# Substitutions in a nanobody against platelet-activating factor acetylhydrolase IB subunit

The target was platelet-activating factor acetylhydrolase IB subunit from Alteromonadaceae, possibly one domain of it.

Target sequence: MRLFTRLSFLMAIAVYCCDILAHAQSAQESLTAMSPAPLTENFAKPWWIPRHQQKLDDIKTRADEIKLVFIGDSITHAWENRGKQEWATHFAPRGALNLGFNGDRTENVLWRIEHGELDGLSPELVVLMIGTNNTGHRQDPPAHTAAGITAIVDEIHERLPDSHILLHAILPRGKTADSPLRQLNTQVNQLIEPLAERPHVSWLDVSSLFMTDDGRIERTVMSDFLHPNAEQYSVWAEALEPHISRLMSPLHDGD

Starting nanobody, numbered sequentially: DVQLVESGGGLVQPGGSLRLSCAASGRTSSLYFMGWFRQAPGKEREFIGAISLGTGRKYYAVSEKGRFTISRDNSKNTLYLQMNSLRPEDTAVYYCAALSWPYDPDDPEFYDYWGQGTLVTVSS

The two are predicted to dock like this:
């Protein structure tokens, strides 16, 4: 073997080893978003575990009635306050359960699933929207947030193999299209949309309801450019209704 | 409970360079971002860029084309703004700011803590 050939071979090995090390470091960095963990921030300590227990008690009582499950963070949680009337009109008649928890990241949802929040359920549909707090709290790389969402989709399907998943695009945030956290959420959505190639997953992106044509979010839509105002929950519920109705069994007359 | 003090402003000729400093003190462990803003007379505060205190990632205004660089000295709790190729339209009061909530770093409305500002004048 000529010396030149041996040098080329050694350089190829060095490049390959560098690529392996880079991939290993990236995989290690994604472990947080995929590693089940409770939400332990001070703002959550008084209520997060108590709410989890309340939802477990609701499941024990209502398991046979629960046909629609929402999983998410504060934006999903607020169906219980800002969206309360719309919930009662559109989702409660379908046997809906709200598993939205203020401040949740992908790993917190994984923890709740691992700790019984899907046990004993047979819903027709699960609506999943999660990831904006991965963006806001840590500025997680979009690939890490997408890996966390993928792990959640996998866990839902493993536990609920007969349920359909409506994977909801993470809502836009920030005042303009140029806002840095907006761009992170957009990139996560691009990475998770292909999950809808799975036969048990459908994609829904209603981001245009929250923005002007040039990508601004107005304060009448979200006063803090993150959380929809109460009036916007009505617009959102009307947009959700035909998709949920298509993916679930029809309601009977007099139901 | 967080104090920010800018320094390094002054008069500079077009094409020149200047480095601004922002010394942070107090309860800085709860901060999400530190950033630089500027305000020309009669204008609104304009976002220049920010650094995530948790990840060290840097975010610049889309209009910024690489003339300005944010850096941080972790050991001194000091944020820097390196400004190169300065132009007369860069004349403004420059502010350091800190954000203690997980909102977008380009919106001055949500920043809790502000320095007093340092004047940069670029004139021929």

All structures and binding outcomes here were computed, and none was measured.

Trial 1. D104S/D106G removed two acids from the binder's CDR3. Asp104 had formed a salt bridge with target Arg173 and contacted Gly174 and Leu181, while Asp106 lay against target Ser179 and Pro180. The variant was predicted to bind far worse than the starting design. It could not be placed reliably on the target. Lost charge pairing or a more flexible loop may have been responsible.

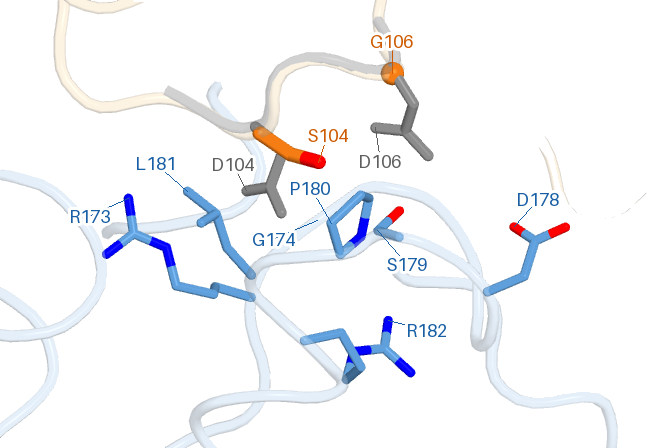
D104S/D106G near target Arg173, Pro180 and Leu181, with old side chains gray, new ones orange and target residues blue. Each close-up shows one of several predicted models, with close polar atoms joined by dashes; the text follows the consensus of the predictions, so the two can differ.

Trial 2. F33Q/D106N changed CDR1 Phe33, which rested on target Gln139, and neutralized Asp106 beside target Ser179 and Pro180. Scored against the target, the variant showed a large loss in predicted affinity. No dependable complex emerged, so the cost of losing the ring could not be separated from that of losing the charge.

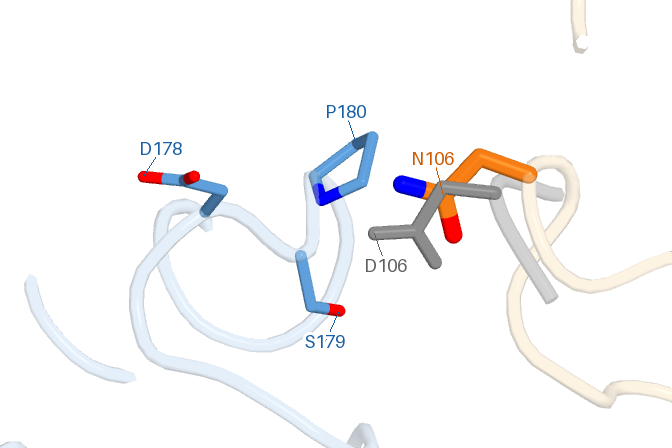
D106N beside target Asp178, Ser179 and Pro180.

Trial 3. R57Y/E109V replaced CDR2 Arg57, which hydrogen-bonded to the target's Gln139 backbone and touched Pro141, and CDR3 Glu109, which paired with target Arg219. The variant was modelled as a much weaker binder than the incumbent, still the starting design. Its position was uncertain, but valine cannot form a salt bridge, which plausibly contributed.

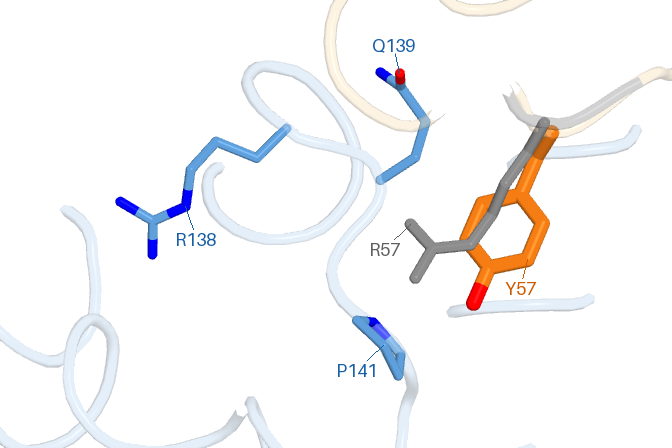
R57Y near target Arg138, Gln139 and Pro141.

Trial 4. T55S/W101K altered CDR2 Thr55, which grazed target Arg138 and Gln139, and CDR3 Trp101, which had no consistent partner. With both applied, predicted binding went up, and the variant became the incumbent. Ser55 hydrogen-bonded to target Gln139, perhaps because losing the methyl group freed its hydroxyl to turn, while Lys101 made no lasting contact. Binder Asp107 and Glu109 gained salt bridges to target Lys175, although Asp104 lost target Arg173 and Phe110 lost target Asp224. Either substitution could have driven the gain.

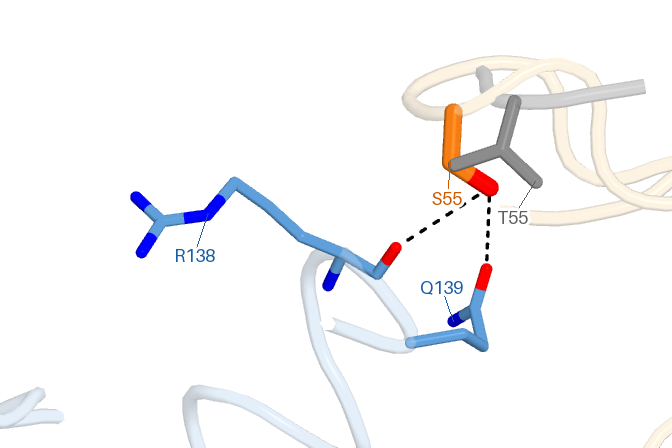
T55S beside target Arg138 and Gln139.

Trial 5. S52Q/Y59R changed two CDR2 residues: Ser52, hydrogen-bonded to target Gln139, and Tyr59, seated against target Pro180. The pair sharply reduced predicted affinity and left no well-defined complex. Glutamine may have been too long for serine's place, and arginine may have replaced the ring-on-proline packing poorly.

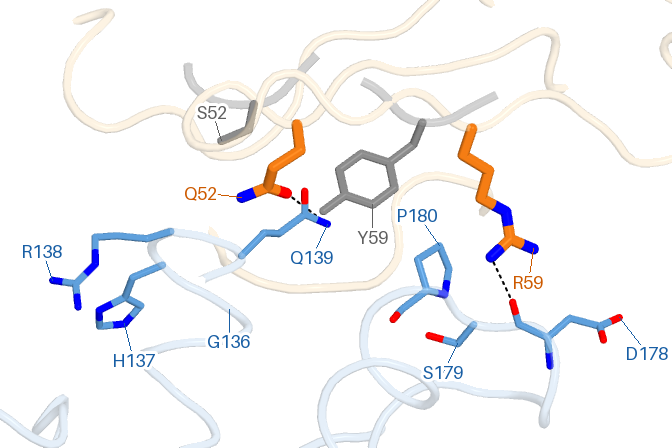
S52Q/Y59R with target Gln139, Pro180 and their neighbours.

Trial 6. Y32D/Y59R put charges in place of CDR1 Tyr32, which leaned on target His137, and Tyr59, on target Pro180. The variant was expected to bind far worse than the incumbent. Its placement was unresolved, possibly because two aromatic contacts were removed together.

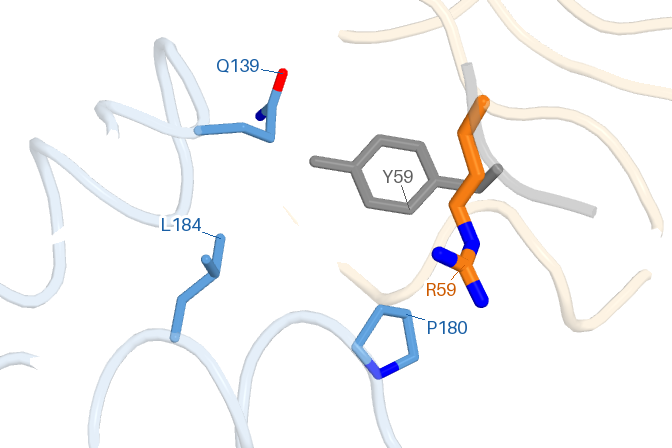
Y59R near target Gln139, Pro180 and Leu184.

Trial 7. D104Y/E109D enlarged Asp104, which hydrogen-bonded to the backbone of target Leu181, and shortened Glu109, which bridged target Lys175 and Arg219. The computed result was a large loss in affinity, without a trustworthy structure. The shorter acid may have fallen short of its partners, or tyrosine may have strained the loop.

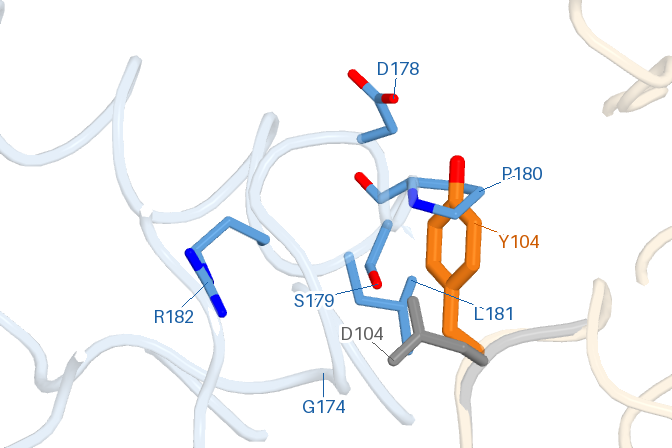
D104Y laid onto the incumbent's pose, near target Gly174, Pro180 and Leu181.

Trial 8. S52L/S55D replaced both serines that hydrogen-bonded to target Gln139. The variant was a much weaker binder in prediction, with no settled orientation. A bulky hydrocarbon and a charged group probably could not reproduce the close fit of two small hydroxyls around that glutamine.

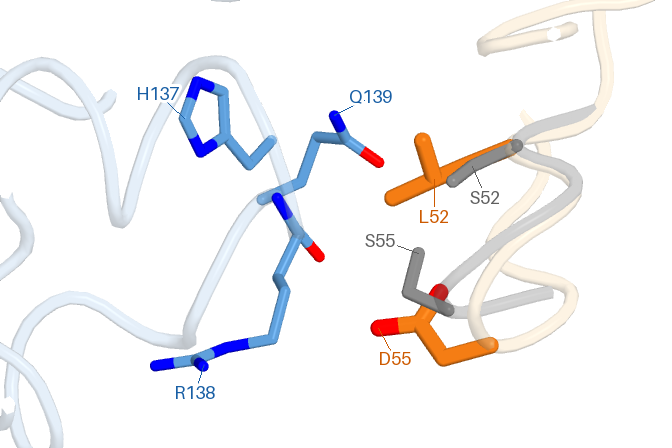
S52L/S55D laid onto the incumbent's pose, beside target His137, Arg138 and Gln139.

Trial 9. D104E/D107E lengthened two CDR3 acids, Asp104 at target Leu181 and Asp107 at target Lys175. Predicted binding stayed about flat, and the incumbent was kept. Glu104 paired with target Arg173 and touched Gly174, while Glu107 lay against target Lys175 and Phe225 without a salt bridge. Elsewhere, binder Asp106 gained a hydrogen bond to target Ser179, but Tyr103 lost target Asp224 and Glu109 lost target Lys175. Gains and losses apparently cancelled.

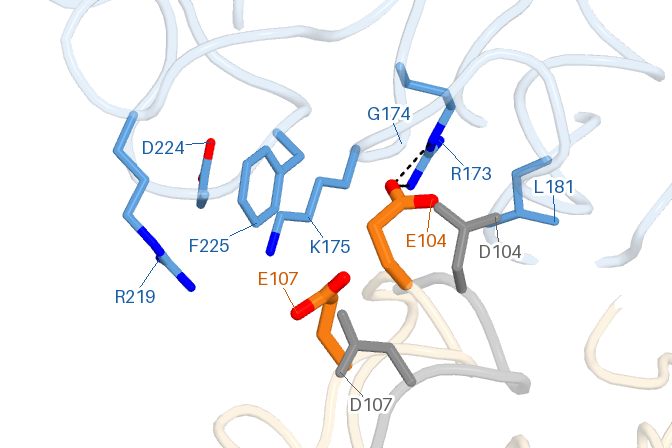
D104E/D107E among target Arg173, Lys175, Leu181 and Phe225.

Trial 10. G54S/L99M changed CDR2 Gly54 and CDR3 Leu99, neither in regular contact with the target. The substitutions enhanced predicted affinity and were carried forward in the new incumbent. Ser54 hydrogen-bonded to the backbone of target His137, while Met99 found no stable partner. Binder Phe110 regained target Asp224, and the salt bridges to target Lys175 disappeared. The added hydroxyl was a plausible cause of the gain, though an indirect effect of Met99 could not be excluded.

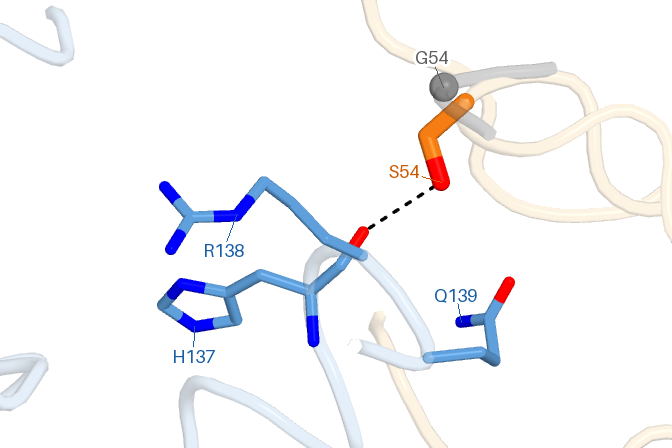
G54S beside target His137, Arg138 and Gln139.

Trial 11. Y32T/F110Y shrank Tyr32, on target His137, and added a hydroxyl to CDR3 Phe110, on target Asp224 and Phe225. The variant was predicted to bind far worse. Thr32 no longer held the histidine, and Tyr110 hydrogen-bonded to the target's Asp224 backbone but left Phe225. The new bond seemingly did not repay the lost ring contacts.

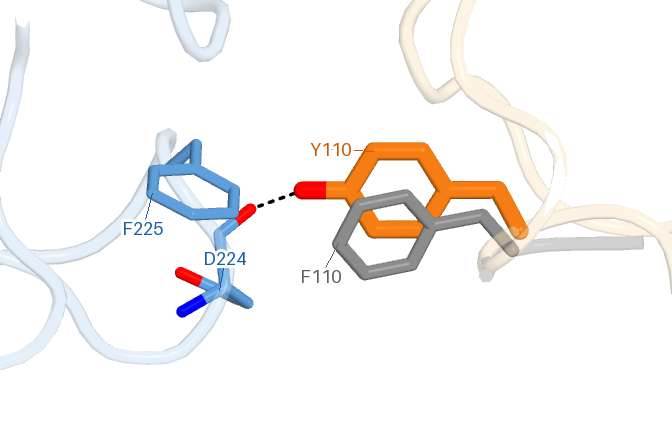
F110Y beside target Asp224 and Phe225.

Trial 12. S52Q/Y59L lengthened Ser52, a partner of target Gln139, and replaced Tyr59, on target Pro180, with an aliphatic residue. Computed affinity fell steeply, and no reliable complex was found. As in trial 5, Gln52 was a suspect, but leucine and arginine might also both have been poor substitutes for the ring.

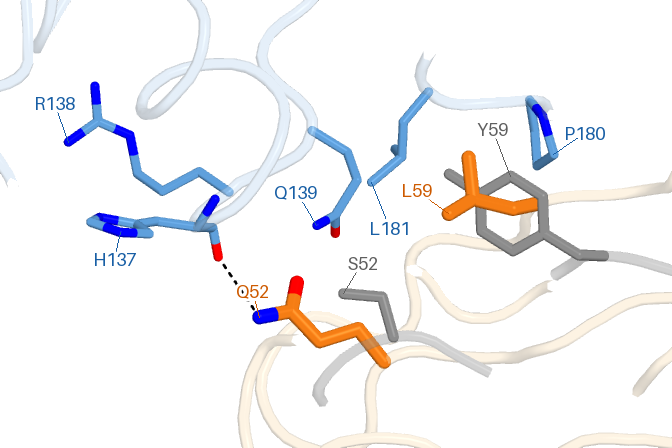
S52Q/Y59L near target Gln139, Pro180 and Leu181.

Trial 13. Y32F/R57S removed the hydroxyl from Tyr32, on target His137, and shortened Arg57, bonded to the target's Gln139 backbone. The variant was modelled as about equally effective and was not adopted. Phe32 kept the histidine contact, Ser57 only brushed the glutamine, and binder Asp104 regained target Arg173. This suggested that the ring mattered more than its hydroxyl and that Arg57 was replaceable, although CDR3 gains may have masked a cost.

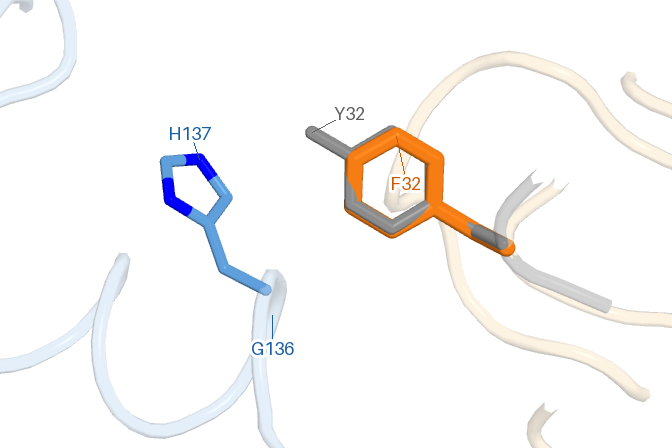
Y32F beside target Gly136 and His137.

Trial 14. Y32R/F110Y exchanged Tyr32, on target His137, and Phe110, on target Asp224 and Phe225. With these applied, predicted binding went far down. Arg32 still touched the histidine and hydrogen-bonded to its backbone, while Tyr110 again traded target Phe225 for a backbone bond. Tyr110 may have been the liability shared with trial 11, but both variants also lacked an aromatic residue at binder position 32.

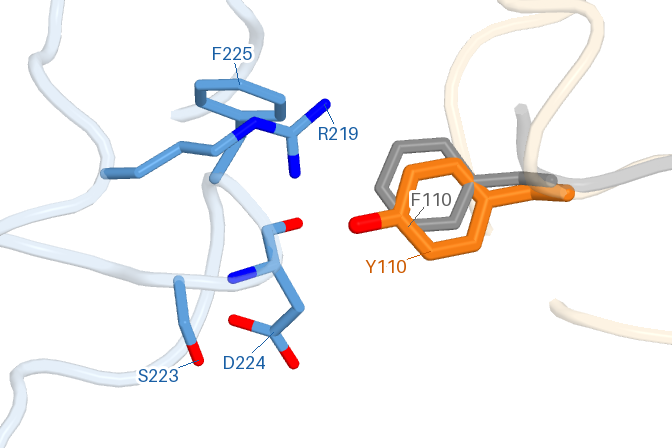
F110Y near target Arg219, Asp224 and Phe225.

Trial 15. S54L/D104Y replaced Ser54 and Asp104, which hydrogen-bonded to the backbones of target His137 and Leu181, respectively. The pair reduced predicted affinity. Leu54 merely skimmed target His137 and Arg138, whereas Tyr104 lay against target Gly174, Leu181 and Phe225 and bonded to the backbone at Asp224 and Phe225. Tyrosine could therefore be accommodated, hinting that the lost serine bond mattered here and that E109D contributed to the larger loss in trial 7.

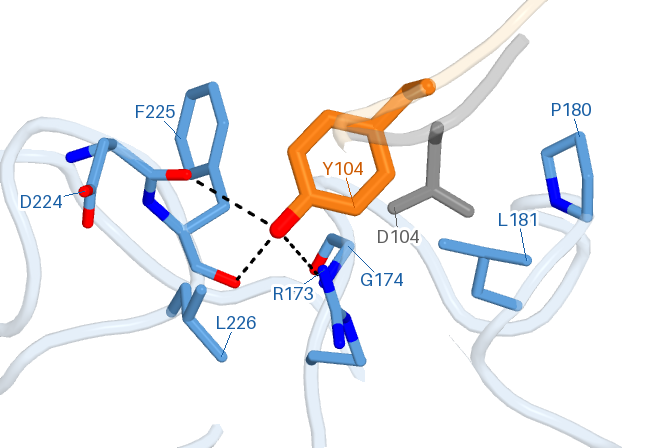
D104Y among target Gly174, Leu181, Asp224 and Phe225.

Trial 16. S55L/P102V changed Ser55, bonded to target Gln139, and CDR3 Pro102, which sat on target Gly136 and His137 and bonded through its backbone to target Arg173. The variant was expected to bind far worse. Val102 kept proline's contacts, but Leu55 left the glutamine for target Glu29, and binder Ser54 shifted its bond from target His137 to Arg138. Disturbed CDR2 hydrogen bonding or a less rigid CDR3 could have explained the drop.

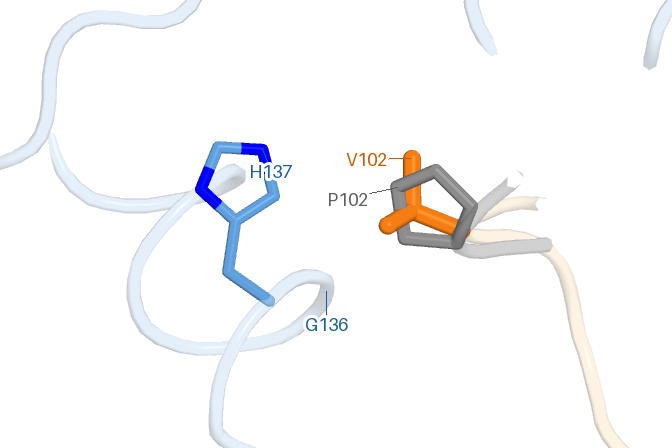
P102V beside target Gly136 and His137.

The best design overall was the incumbent from trial 10, carrying G54S/T55S/L99M/W101K. It had a confidently modelled interface and was predicted to bind far better than the start.

Final sequence: DVQLVESGGGLVQPGGSLRLSCAASGRTSSLYFMGWFRQAPGKEREFIGAISLSSGRKYYAVSEKGRFTISRDNSKNTLYLQMNSLRPEDTAVYYCAAMSKPYDPDDPEFYDYWGQGTLVTVSS

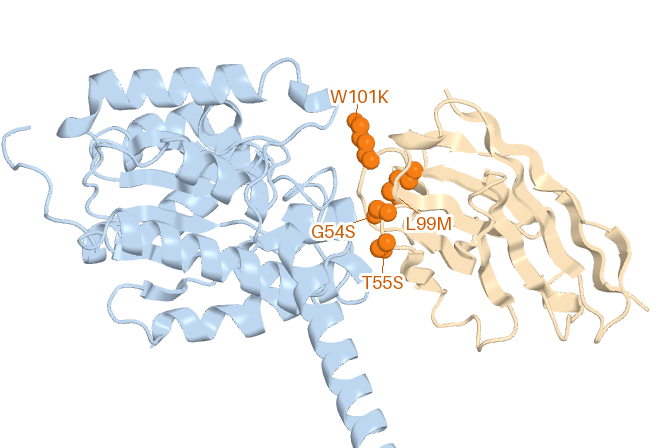
The final complex, with the target pale blue, the binder pale orange and the G54S/T55S/L99M/W101K side chains as orange spheres.

Because substitutions came in pairs, preferences at single positions remained inferences. The predictions favored small hydrogen-bonding side chains facing target His137 to Gln139, with serine at binder positions 52, 54 and 55. They also favored keeping the binder's rings: tyrosine or phenylalanine at 32 against target His137, Phe33 against target Gln139, Tyr59 against target Pro180, and Phe110 against target Asp224 and Phe225.

In CDR3, the favored designs held Pro102, acids at 104 and 106, and Glu109 reaching target Arg219. Binder Tyr103 and Pro105 also carried contacts but were never varied, and Met99 and Lys101 accompanied gains without steady contacts of their own. The predictions argued against enlarging the CDR2 serines, shortening or neutralizing Glu109, and giving up ring packing for an extra hydrogen bond.